# A nanobody against a tail tube protein

The starting design was a 116-residue nanobody that lay against a tail tube protein from Pseudomonadota, using its three CDR loops and part of its framework. All complexes described here were modeled, and the binding outcomes are predictions drawn from them rather than measurements.

Target: MSSTAYDSYLDDVLAGNITKGDTYYVMLVGSGYTENKGTHTKRSDITSEVSGTGYTAGGQAIVPTFTKDTTNHRVVVTFPQVAWANSTITARKAVYYKRRGGAASADELVCVDDFGADVSTSAGTFTLNATTITINTPA

Starting nanobody: EVQLVESGGGLVQAGGSLRLSCAASGSISNILAEGWYRQAPGKQRVVVASIQDDGTIFYSNSVKGRFTISRDNAKNTVYLQMNSLKPEDTAVYYCWLYKGPDDQYWGQGTQVTVSS

Computed backbone of the complex, before any changes:
Amino acid sequence: MSSTAYDSYLDDVLAGNITKGDTYYVMLVGSGYTENKGTHTKRSDITSEVSGTGYTAGGQAIVPTFTKDTTNHRVVVTFPQVAWANSTITARKAVYYKRRGGAASADELVCVDDFGADVSTSAGTFTLNATTITINTPA
Amino acid sequence: EVQLVESGGGLVQAGGSLRLSCAASGSISNILAEGWYRQAPGKQRVVVASIQDDGTIFYSNSVKGRFTISRDNAKNTVYLQMNSLKPEDTAVYYCWLYKGPDDQYWGQGTQVTVSS
């Protein structure tokens, strides 16, 4: 599994469009979505969202944590583990985003996980492991 | 190792109020976040409210303006004040404590039932 921050994330943070206390969601997508970290900026850019029993379009709310790591000169953003119980779905990637409650074109992107393979459940629990991204403060 | 003990659940009429408490004990240093999740019958367990170590608070849209999370650091206790309760708030409420990616803890759950 690998995690990639969208370039727009830092621009949106600096602009005040994304803050720590915002509403964050994680959604699941299939292998048909190919992320472009440079040009994908909004939830409306995301394709191939999963469907199936136990999954609601748009995903679910998630609470990130933010840790200032002065030893390694970075901020660590961590999204905790979440699960979809009683699900029948197949997913390849997870996309983390800010949910404003309106159109998908208004929802800013944070990062995307690629699981490296399709992951399926059949009337079972789909568990998305914790995801960490880092924002380095170079010398 | 962390132990979480919830209390304060019960049956209440719509429009009423309840206050949930979650007392934490054990290895309770270096906490990054604490909060409340709920799980209605046949639904996923979803976040209701959280409070981070720097004081940042989150509420799900369904509870904003009605619920208030707070923390008493001296007692290592997190509270959820639930006002203007609706039947759709009926769920098992779980206390949640997060110390890192593979280091999260759950309470046993307390039932909240809101009758019309």

Numbering runs sequentially along each chain, without an antibody scheme. Binder residues V47, S50 and W96 gathered around target V63. In CDR1, L32 rested on target T65. In CDR2, D54 formed a salt bridge with target K20 and F58 lay against target T23. In CDR3, Y98 spanned target T65 and P80, while P101 met target T78.

Each variant was compared with the template, the best design up to that point. Swaps always refer to binder residues.

## CDR1 and CDR3 against the target's strands

The L32F swap was predicted to be harmful. Leucine had packed against target T65, whereas the phenylalanine variant could not be placed reliably on the target. A rigid aromatic ring may have fitted this strand less easily than the smaller leucine.

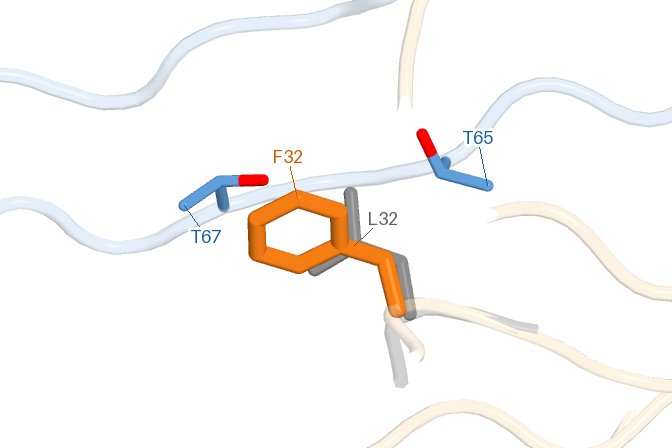
L32F near target T65 and T67, with the old side chain in gray, the new one in orange and target residues in blue. Only one of the repeated predictions is pictured each time, with dashes for its possible hydrogen bonds; the discussion ignores those that don't recur across predictions.

P101R was predicted to be very helpful, and this variant became the template. Proline had rested on target T78; arginine reached out to hydrogen-bond with target T132, and neighboring binder D102 gained a hydrogen bond to the backbone of target A130. Both the long polar side chain and release from proline's backbone constraint could have contributed.

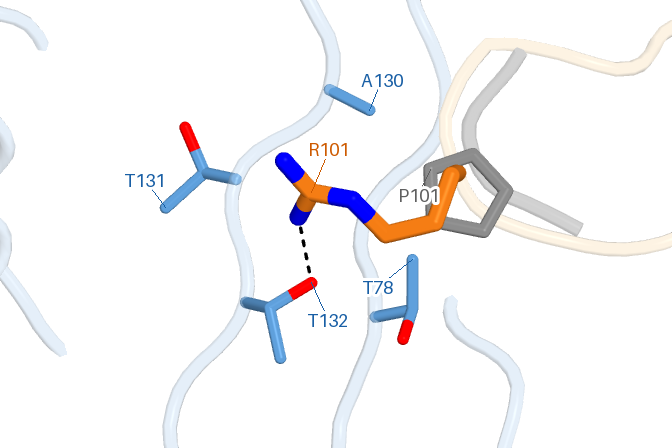
P101R near target T78, A130, T131 and T132.

## CDR2 and its surroundings

Together, S50T/I57L/F58G were predicted to be helpful, and all three were carried forward. Threonine kept serine's contact with target V63, and position 57 still only grazed target G21. Glycine gave up phenylalanine's packing against target T23 and V63, while binder Y37 came to rest on that valine. Binder Q44 left target G54, W84 and A85 to hydrogen-bond with the backbone of target G59. Removing the ring may have let the nanobody settle differently, although no single swap could be credited.

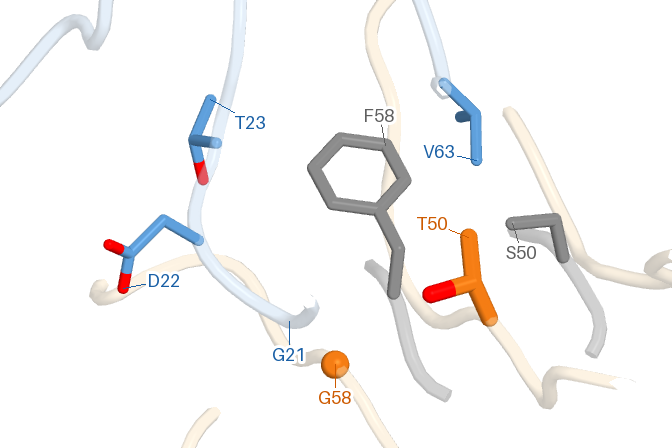
F58G and S50T near target G21, D22, T23 and V63.

The prediction for T50V/Y59F/D102S was strongly harmful. Valine still packed against target V63, and binder F59 made a backbone hydrogen bond to target T23, but serine lost most of aspartate's contact with target Q81. That loss, the missing charge or the hydroxyls removed at positions 50 and 59 might have been responsible.

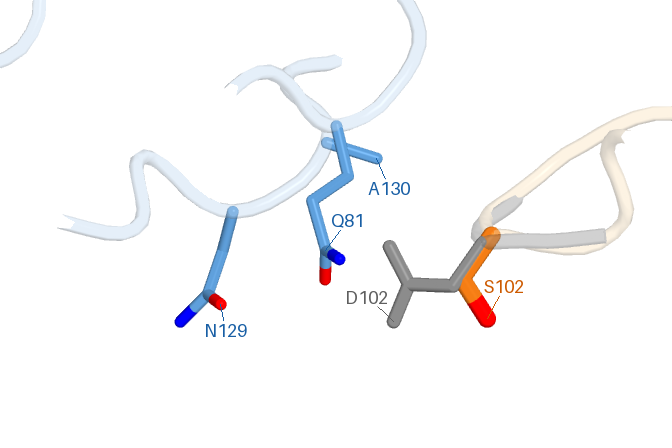
D102S near target Q81, N129 and A130.

G58K was predicted to do considerable harm. Glycine had just brushed target G21, and with lysine no dependable binding arrangement emerged. A long, charged side chain probably had little room beside this target loop.

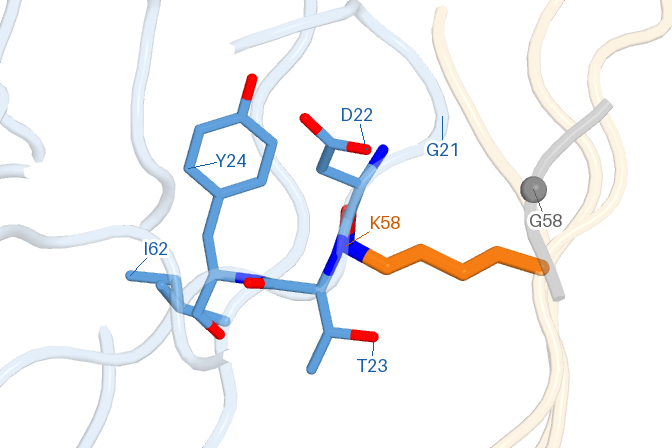
G58K near target G21, D22, T23, Y24 and I62.

## Across the CDR loops

E34M came out as harmful in the prediction. Neither glutamate nor methionine held a steady contact with the target, so the contacts did not explain the result.

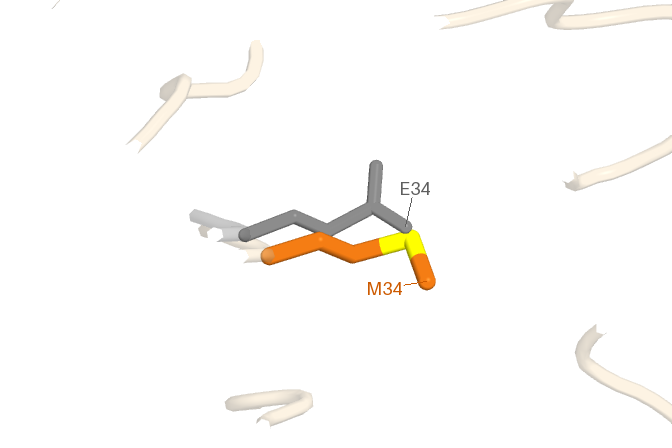
E34M, with no target residue close enough to be drawn.

The A33P/D54P/R101G variant was predicted to be very harmful, and its position on the target was uncertain. It removed the aspartate that paired with target K20, along with the arginine, which in this template only skimmed target T78, P80, Q81 and A130. The alanine had lightly touched target T65. Because proline restricts a backbone and glycine loosens it, any of the three loops might also have changed shape.

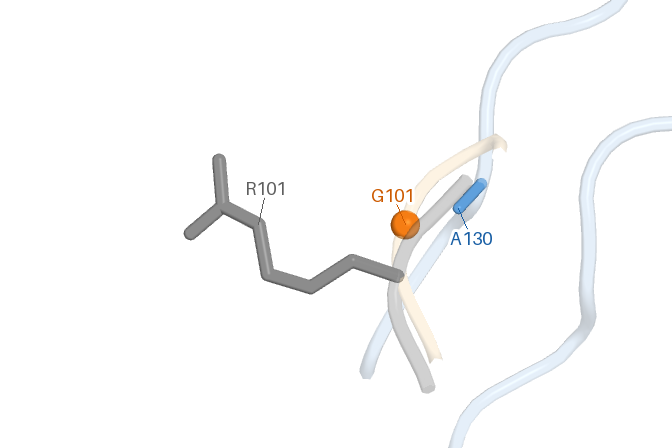
R101G near target A130, with the variant laid onto the template's pose.

For G58R, the predicted effect was severely harmful. Glycine's slight contact with target G21 gave way to a complex that could not be modeled with confidence. As with lysine, both bulk and a positive charge near target K20 were plausible causes.

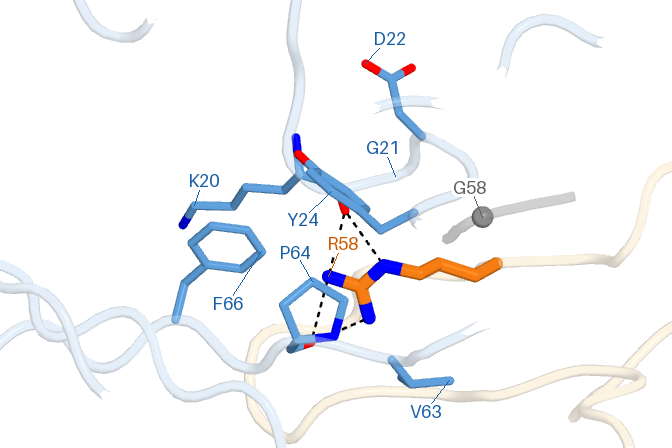
G58R near target K20, G21, D22, Y24, V63, P64 and F66.

R101P, a return to the starting residue, was predicted to be highly harmful. Proline packed against target A130, which arginine had touched only lightly, so closer contact was not enough. Read alongside P101R, this suggested that arginine's advantage lay in its charge or the loop shape it allowed, since the hydrogen bond to target T132 had not persisted in the template.

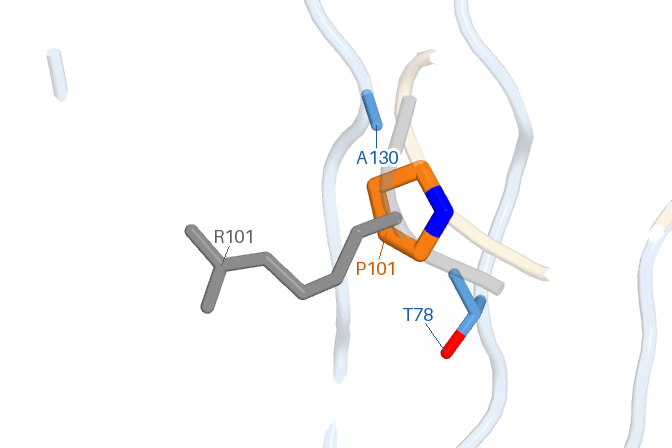
R101P near target T78 and A130.

Modeling indicated that Y98W would be very harmful. Tyrosine had fitted against target T65 and P80, but tryptophan left the nanobody without a well-defined placement. Its larger double ring may have crowded that space.

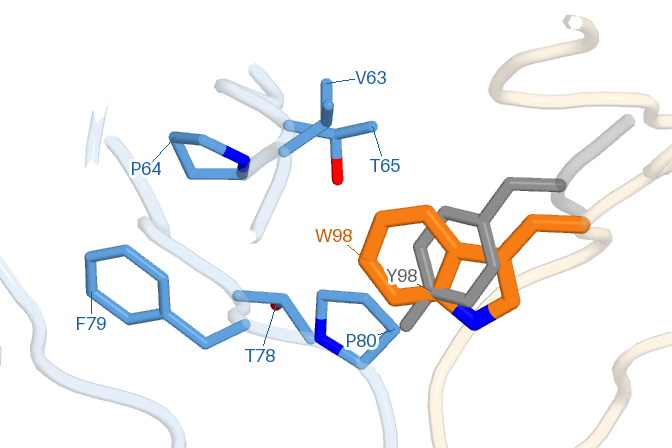
Y98W near target V63, P64, T65, T78, F79 and P80.

Combining D54Q/L57K/D102E was predicted to be strongly harmful, and no reliable complex resulted. Neutral glutamine could not preserve the salt bridge to target K20. Lysine added a positive charge where leucine had grazed target G21, and glutamate lengthened a side chain that had rested on target Q81. The lost charge pair was a reasonable suspect, but its effect was not isolated.

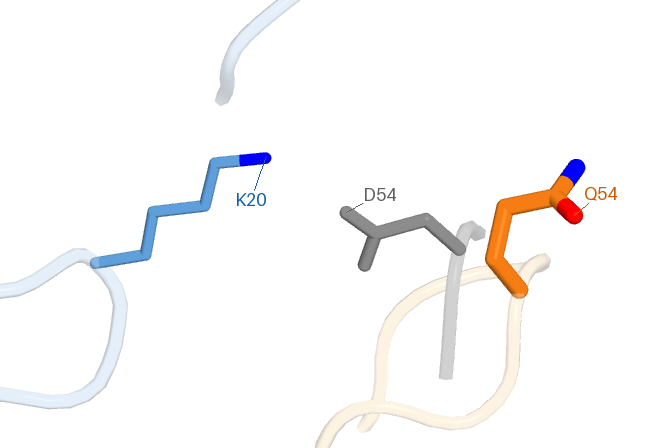
D54Q near target K20, with the variant laid onto the template's pose.

## CDR2, CDR3 and the framework face

G58N was predicted to be very harmful. Where glycine had only brushed target G21, asparagine hydrogen-bonded to the backbone of target D22. However, binder Y37 and W96 both lost their packing on target V63, and binder Q44 moved from target G59 back to its starting partners. The local bond seemed to come at the cost of the wider fit. Since asparagine is neutral, charge alone could not account for this position's intolerance.

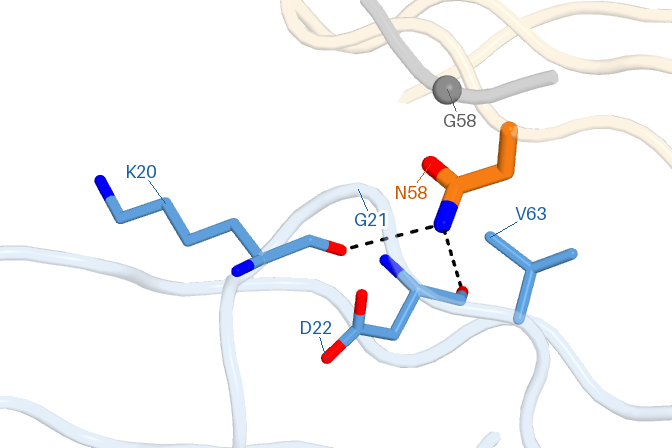
G58N near target K20, G21, D22 and V63.

With Y98V, the prediction was helpful, and the swap joined the template. Valine kept only a light touch on target T65 and gave up the packing on target P80. Elsewhere, binder Q44 gained packing against target Q60, and binder D102 against target A130. Taken with Y98W, this suggested that a smaller side chain here let other parts of the interface close up.

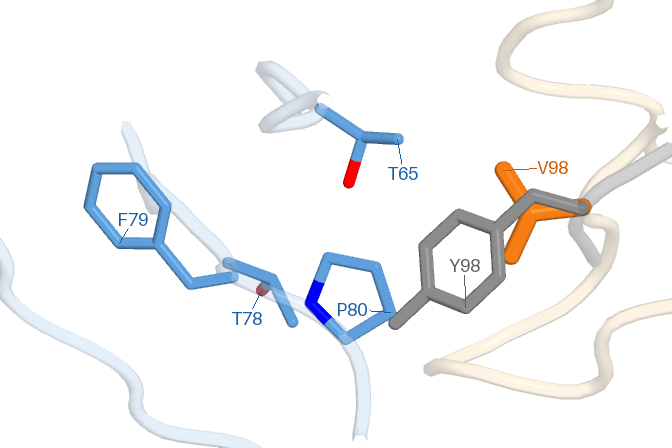
Y98V near target T65, T78, F79 and P80.

A large harmful effect was predicted for Q104W. Tryptophan still lay against target P80 but lacked glutamine's hydrogen bond to the backbone of target Q81. Binder Y37 also parted from target V63, and binder Q44 from target G59 and Q60, as though the bulky ring had shifted the framework.

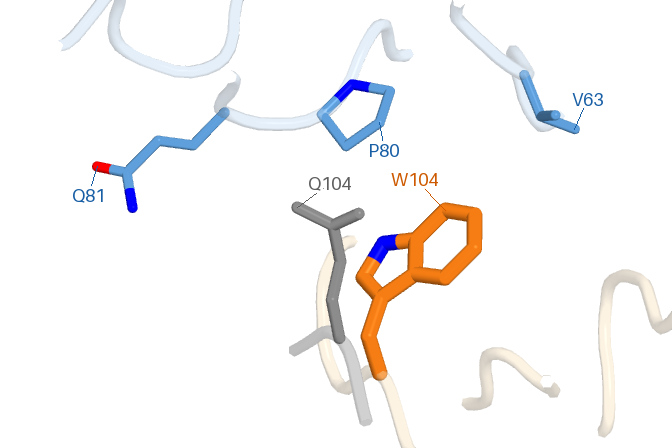
Q104W near target V63, P80 and Q81.

The G58Q variant was predicted to be highly harmful. Like asparagine, glutamine replaced glycine's faint contact with target G21 with a hydrogen bond to the backbone of target D22. Again the framework paid a price: binder Y37 lost target V63, and binder Q44 lost target G59 and Q60. A side chain here apparently interfered with the way the nanobody sat.

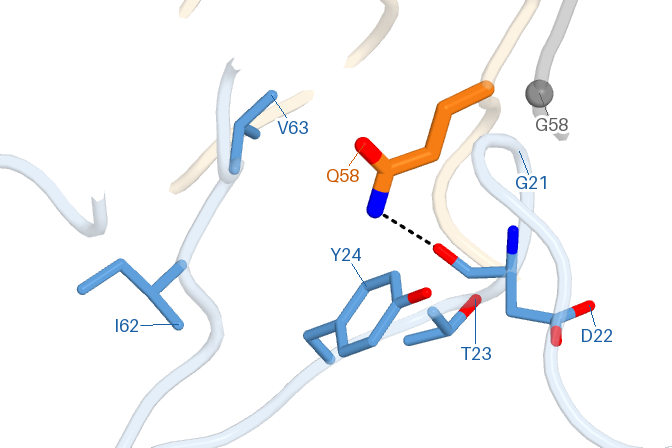
G58Q near target G21, D22, T23, Y24, I62 and V63.

## The interface as a whole

The best design carried S50T/I57L/F58G/Y98V/P101R. It was predicted to be far better than the starting nanobody, and its interface was modeled with confidence.

Final nanobody: EVQLVESGGGLVQAGGSLRLSCAASGSISNILAEGWYRQAPGKQRVVVATIQDDGTLGYSNSVKGRFTISRDNAKNTVYLQMNSLKPEDTAVYYCWLVKGRDDQYWGQGTQVTVSS

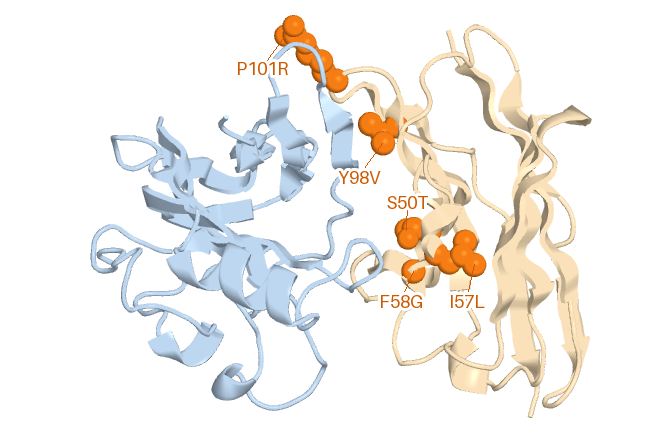
The final complex, with the target in pale blue, the binder in pale orange and side chains that differ from the start as orange spheres.

The predictions favored a binder that surrounded target V63 with the nonpolar surfaces of Y37, V47, T50 and W96. Around that center, polar binder side chains bonded to the target's backbone: Q44 to G59, Q52 to P64, N61 to R100 and Q104 to Q81. Acidic binder D54 paired with target K20, binder L32 covered target T65, and binder D102 rested on target P80 and A130.

Among the binder residues tried, the predictions preferred glycine at 58, compact valine at 98, arginine over proline at 101 and, for unclear reasons, glutamate over methionine at 34. They argued against charged or amide side chains at 58, phenylalanine at 32 and tryptophan at 98 or 104, and against gaining a local hydrogen bond at the expense of the packing around target V63.